Client: My target is a bacterial GAF domain-containing protein: MGYSKEDIPDHFMRRWQDYADLMAKAANVPAALVMRVWPEQIEVLVASVSDGNPYDAQEMSDLGTGLYCETVMSTRQMLSVPDALSSPAWAHNPDVALGMVCYLGLPLVWPDDSIFGTVCILDTHAGGFSAAAHTLLQQLKNTIEADFRAIGAPDGDDGHPELASRFEASARAMAGGR

The starting minibinder has 63 residues: MRRRELSRREERRVLREAALAAKEEWKRRKGPVPLPEALPPEDRREYKALKREYARAYLEAAQ

Predicted starting complex, target first:
């Protein structure tokens, strides 16, 4: 039987917090987030502990307001917005009110193919993110989705250690160059 | 006897429900909140105080 996407075990929550902190450091951004969707709300499930992160963990925002994550979830595709202020589609989305004009996000998909939410990074400086940051965020998505399979499994599988190790090594190499 | 202790999972669920209820009450009083983190400072303080009030009440009711 096990847990569901509504009941994430504490040790996965702590692991994802560590991942978000490392992601923000590696990409040198104020915010790395794991978002979980509810029927009418989007939740900041994990917010990196990093300077300048305006997002509060556990905070809930209404859907239907044009948030970056809504497009990621509806398209099920990566969304890259290098400068929201130069795009009519994005200039008035609510995240811009926090100064978050630069966005890169990926969908998080539960094993039954339903949307869990998103994983993303955001910055106040326009210009997009490096290819290394794109690859690293993809590795983070893959690692978290492997954890979803462990959460849903009756036998207590604990994720994918090789994926987690690859993400961590890549992130540390990226952060160490700064 | 004693109040029932909540597991961490149960507590998280109760607190999530309380936060949603507080948000609905805030919207009734002050209007829609597209992004709570972007509220003006005074409103943000009041919003957080409302969430704490609801959290306390919901936890007491669940125990």
């Amino acid at each position: 039987m096990g847990y569901s996407k509504e009941d994430i075990p504490d040790h996965f929550m702590r692991r994802w917090q560590d991942y978000a902190d490392l992601m923000a450091k590696a990409a040198n951004v104020p915010a790395a987030l794991v978002m979980r969707v509810w029927p009418e709300q989007i939740e900041v499930l994990v917010a990196s502990v990093s300077d300048g992160n305006p997002y509060d963990a556990q905070e809930m925002s209404d859907l239907g307001t044009g948030l970056y994550c809504e497009t990621v979830m509806s398209t099920r595709q990566m969304l890259s917005v290098p400068d929201a202020l130069s795009s009519p589609a994005w200039a008035h989305n609510p995240d811009v009110a926090l100064g978050m004009v630069c966005y890169l996000g990926l969908p998080l998909v539960w094993p039954d193919d339903s949307i869990f939410g998103t994983v993303c990074i955001l910055d106040t400086h326009a210009g997009g993110f490096s290819a290394a940051a794109h690859t690293l965020l993809q590795q983070l998505k893959n690692t978290i989705e492997a954890d979803f399979r462990a959460i849903g499994a009756p036998d207590g599988d604990d994720g994918h250690p090789e994926l987690a190790s690859r993400f961590e090594a890549s992130a540390r190499a990226m952060a160490g160059g700064r | 006897m004693r109040r029932r202790e909540l597991s961490r999972r149960e507590e998280r669920r109760v607190l999530r429900e309380a936060a949603l209820a507080a948000k609905e009450e805030w919207k009734r009083r002050k209007g829609p909140v597209p992004l709570p983190e972007a509220l003006p400072p005074e409103d943000r303080r009041e919003y957080k105080a409302l969430k704490r009030e609801y959290a306390r009440a919901y936890l007491e009711a669940a125990q």

How does it sit?

Consultant: All structures and binding outcomes here are computed predictions, not measurements. On the binder's first helix, Arg8 and Arg12 pair with target Asp10, and Lys23 and Lys27 with target Asp62. The following loop rests against the target, notably its Pro94 and Leu98. On the binder's second helix, Arg44 and Lys51 pair with target Asp56 and Glu59, respectively.

Client: What's the likely effect of mutating binder leucine 15 to phenylalanine, glutamate 37 to serine and lysine 51 to arginine?

Consultant: Likely a large loss in binding. Glu37 originally lies against target Tyr55, Asp56, Glu59 and Leu98, while Leu15 has no stable partner. The mutant cannot be placed reliably, so the cause is unclear.

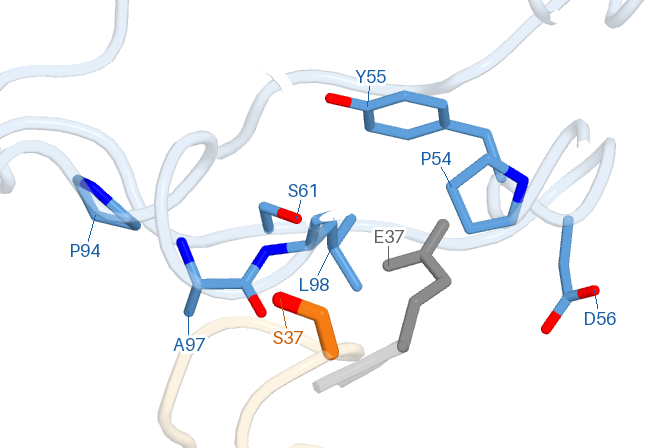
Glutamate 37 to serine is overlaid on the earlier pose near target Tyr55, Asp56 and Leu98, with the old side chain gray, the new orange and the target blue. Each close-up shows one of several predicted models, with close polar atoms joined by dashes; only those that persist from model to model count as bonds in the text.

Client: Will a mutant with lysine 27 to asparagine, arginine 44 to valine and lysine 51 to serine bind worse?

Consultant: Yes, far worse in the prediction, with no dependable placement. The original residues form salt bridges with target Asp62, Asp56 and Glu59, so losing their combined charge plausibly hurts.

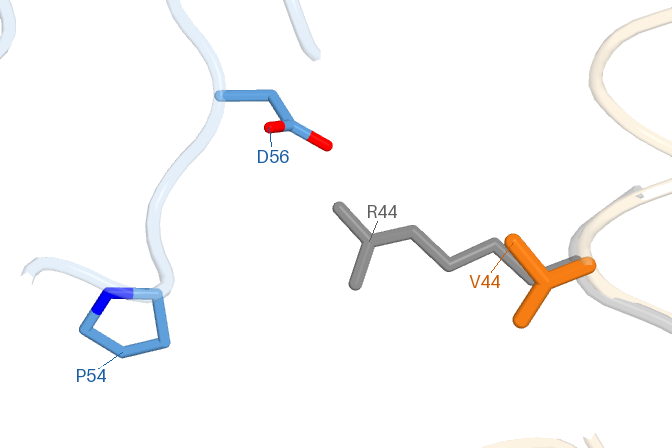
Arginine 44 to valine is overlaid on the earlier pose beside target Pro54 and Asp56.

Client: True or false: the arginine 9 to valine mutant binds less tightly than the starting design.

Consultant: False; it is predicted to bind more tightly and becomes the incumbent. Valine keeps arginine's contact with target Asp7, and binder Arg13 gains a salt bridge there, although Lys27 loses its own. A compact neighbour may give Arg13 room.

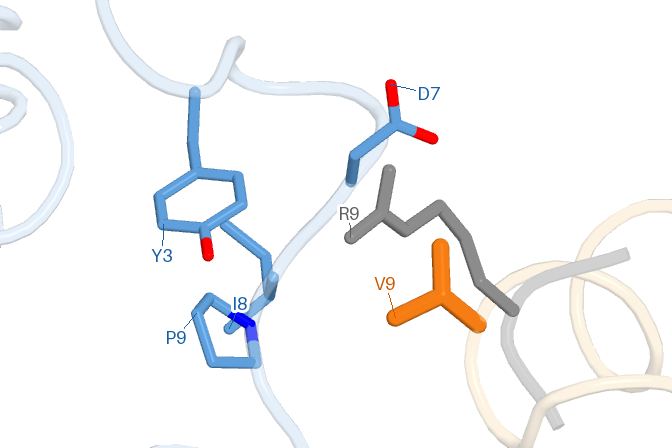
Arginine 9 to valine is shown near target Tyr3 and Asp7.

Client: Does valine 33 to proline leave affinity intact?

Consultant: No, predicted affinity drops sharply. Val33 only grazes target Asp62, yet the mutant finds no convincing pose. Proline may restrict the loop's backbone unfavorably.

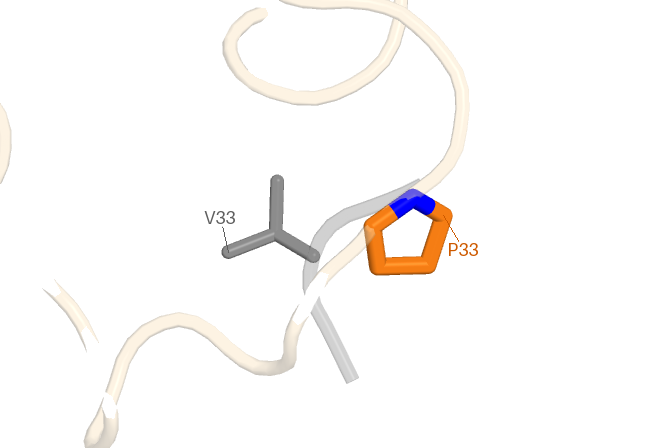
Valine 33 to proline is shown with no target residue close enough to draw.

Client: With valine 9 to isoleucine, would you call the binder stronger or weaker?

Consultant: Weaker, as modelled. Isoleucine retains target Asp7 and also reaches target Tyr3, so its contacts don't explain the loss.

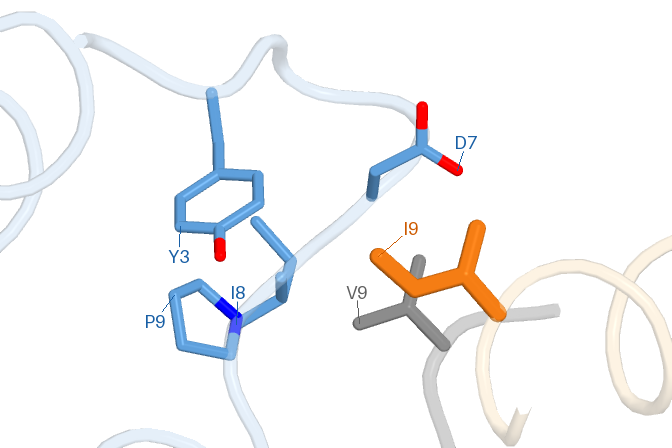
Valine 9 to isoleucine is shown beside target Tyr3 and Asp7.

Client: Quick check on arginine 8 to glutamate, arginine 12 to glutamine and alanine 38 to leucine: gain, loss or wash?

Consultant: A large predicted loss. The salt bridges to target Asp10 disappear, Glu8 puts a negative charge beside it, and Gln12 hardly reaches it. Leu38 adds packing against target Ala97 and Leu98, apparently too little to compensate.

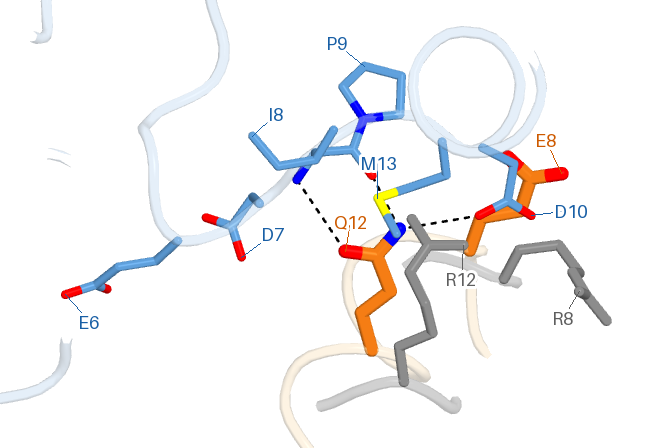
Arginine 8 to glutamate and arginine 12 to glutamine are shown near target Ile8 and Asp10.

Client: What's the likely effect of leucine 15 to phenylalanine, lysine 51 to arginine and leucine 59 to lysine?

Consultant: Likely a large loss. Phe15 gains contact with target Gln58, Arg51 preserves the bridge to target Glu59, and binder position 59 stays off the interface. Elsewhere, hydrogen bonds to target Gln41 and the Pro54 backbone vanish, but no single mutation can be blamed.

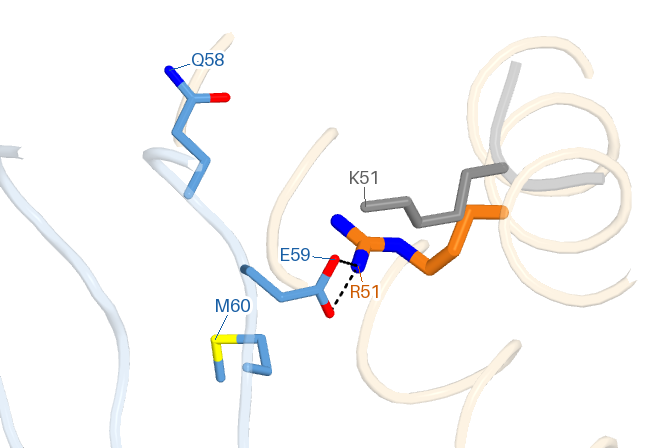
Lysine 51 to arginine is shown beside target Glu59.

Client: Will leucine 15 to phenylalanine, lysine 23 to leucine and glutamate 37 to serine make binding worse?

Consultant: No, predicted binding improves, and this becomes the incumbent. Leu23 trades lysine's hydrogen bonds and salt bridge for packing against target Met60 and Ser61, while binder Lys27 regains target Asp62. Ser37 keeps only target Leu98 but removes a negative charge beside target Asp56. Phe15 just brushes target Gln58. Nonpolar packing and reduced repulsion may both help.

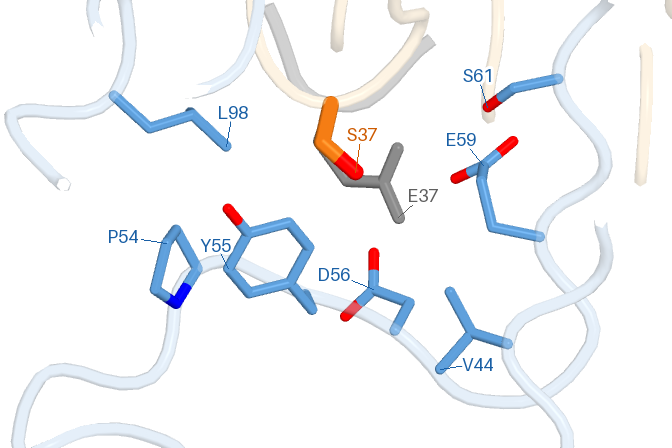
Glutamate 37 to serine is shown near target Asp56, Glu59 and Leu98.

Client: True or false: arginine 12 to tyrosine, leucine 35 to tryptophan and arginine 44 to tyrosine together loosen binding.

Consultant: True, according to the prediction. Trp35 reaches beyond leucine's contacts to target Met35, Val44, Leu67 and others. However, the tyrosines replace salt bridges to target Asp10, Asp56 and Glu59 with hydrogen bonds. The lost charge may outweigh the added packing.

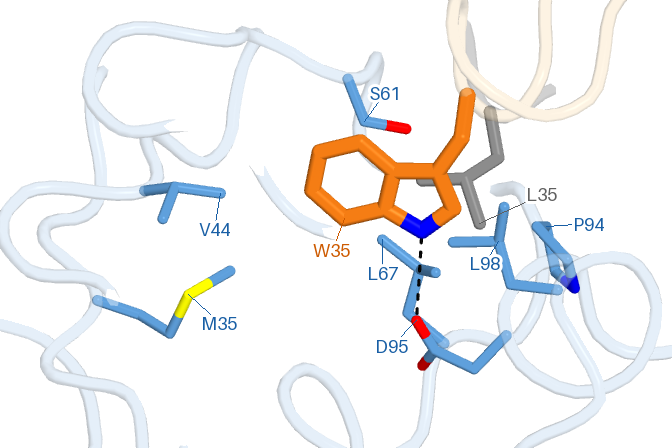
Leucine 35 to tryptophan is shown among target Met35, Leu67, Pro94 and Leu98.

Client: Does arginine 12 to isoleucine alone leave affinity intact?

Consultant: No, computed affinity falls steeply. Arg12 bridges to target Asp10, hydrogen-bonds to the target's Ile8 backbone and lies against its Met13. Isoleucine holds none of these and the binder shifts, suggesting that the long, charged side chain is an anchor.

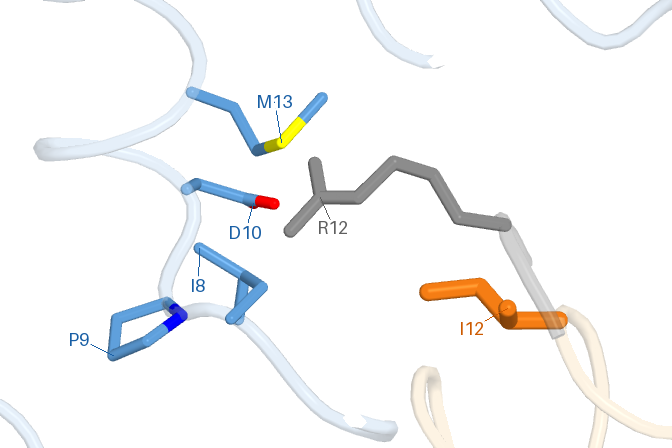
Arginine 12 to isoleucine is shown near target Ile8, Asp10 and Met13.

Client: Would leucine 35 to lysine give a stronger or weaker binder?

Consultant: Weaker is the prediction. Lysine still touches target Pro94 and Leu98, and turns contact with target Asp95 into a salt bridge. That may not repay the cost of removing water from its charge.

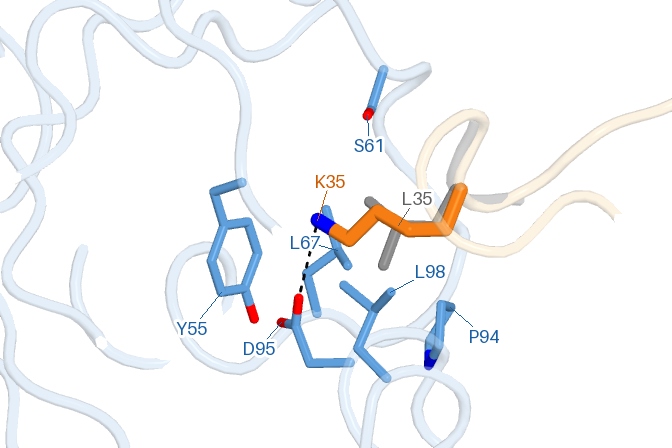
Leucine 35 to lysine is shown beside target Pro94, Asp95 and Leu98.

Client: Quick check on reverting phenylalanine 15 to leucine: gain, loss or wash?

Consultant: A large modelled loss, leaving no trustworthy pose. Phe15 therefore matters in the incumbent, although it also appears in losing combinations. Its faint contact with target Gln58 doesn't explain this; it might support the binder's own fold.

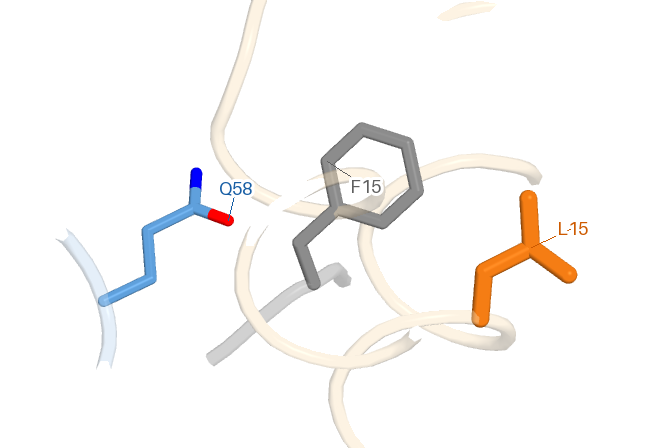
Phenylalanine 15 to leucine is overlaid on the earlier pose near target Gln58.

Client: What's the likely effect of alanine 19 to histidine, proline 34 to serine and leucine 35 to valine?

Consultant: Likely a loss. His19 meets target Gln58 more fully, and Ser34 keeps proline's contacts with target Thr65 and Pro94. The shorter Val35 loses target Asp95 and Leu98, and binder Lys48 loses a bridge to target Asp56. Either loss could contribute.

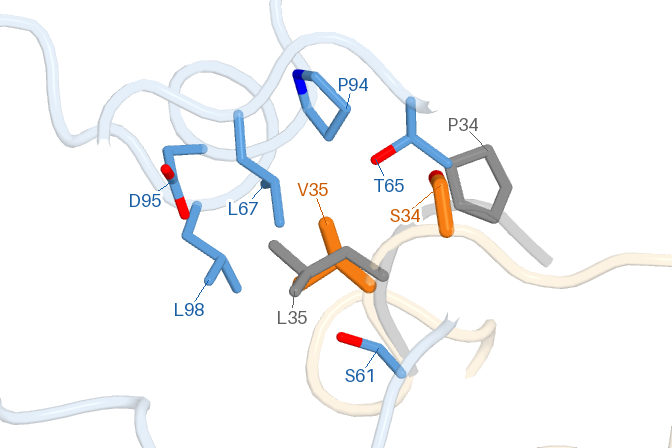
Leucine 35 to valine and proline 34 to serine are shown near target Thr65, Pro94 and Leu98.

Client: Is the glutamate 24 to leucine mutant going to bind worse?

Consultant: No, it is expected to bind about equally, so the incumbent stays. Leucine removes a like charge near target Asp62 but finds no lasting contact, suggesting that this repulsion costs little.

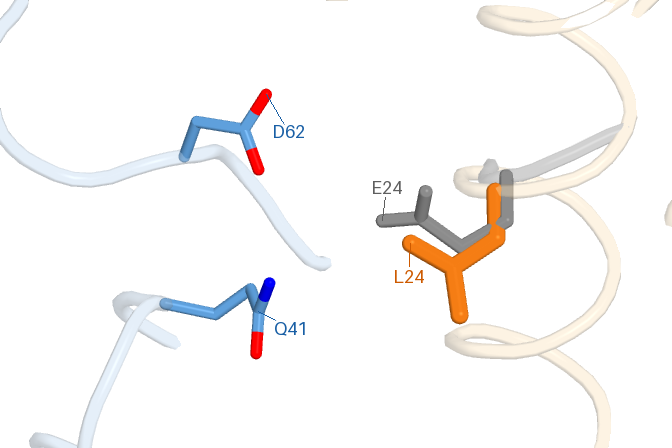
Glutamate 24 to leucine is shown near target Gln41 and Asp62.

Client: True or false: the arginine 13 to lysine mutant binds less tightly than the incumbent.

Consultant: False; predicted binding is roughly equal, and the incumbent stays. Lysine loses the salt bridge to target Asp7, which therefore seems dispensable here.

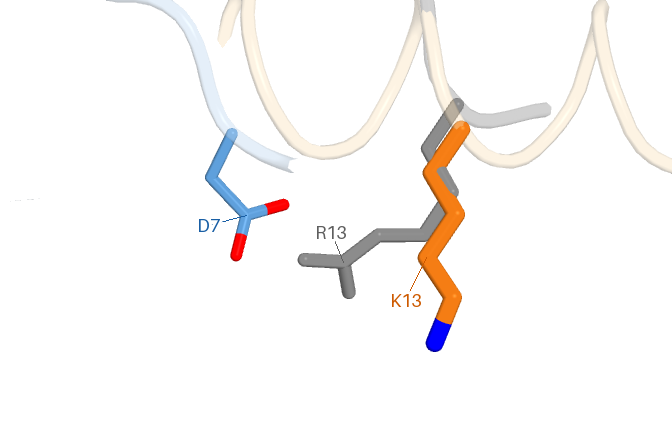
Arginine 13 to lysine is shown near target Asp7.

Client: Which design comes out best?

Consultant: This one: MRRRELSRVEERRVFREAALAALEEWKRRKGPVPLPSALPPEDRREYKALKREYARAYLEAAQ

It carries arginine 9 to valine, leucine 15 to phenylalanine, lysine 23 to leucine and glutamate 37 to serine. Its predicted binding is far better than the starting design's, with a confidently modelled interface.

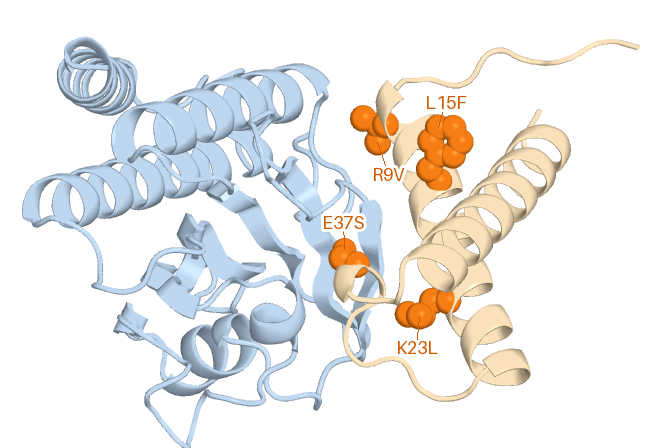
The final complex shows the target in pale blue, the binder in pale orange and the mutated side chains as orange spheres.

Client: What does this target want from a binder?

Consultant: The predictions favor positive side chains facing its acidic surface. The clearest case is binder Arg12 at target Asp10. Support for binder Arg8, Lys27, Arg44 and Lys51 comes only from combined mutations.

Elsewhere on the binder, they favor compact valine at 9, aromatic phenylalanine at 15 alongside Leu23 and Ser37, and medium-sized, nonpolar leucine at 35 against target Pro94 and Leu98. Binder positions 13 and 24 tolerate the substitutions tried.

They argue against proline at 33, lysine at 35, and stripping away the charges that face target Asp10, Asp56 and Glu59, even in a mutant that gains packing elsewhere.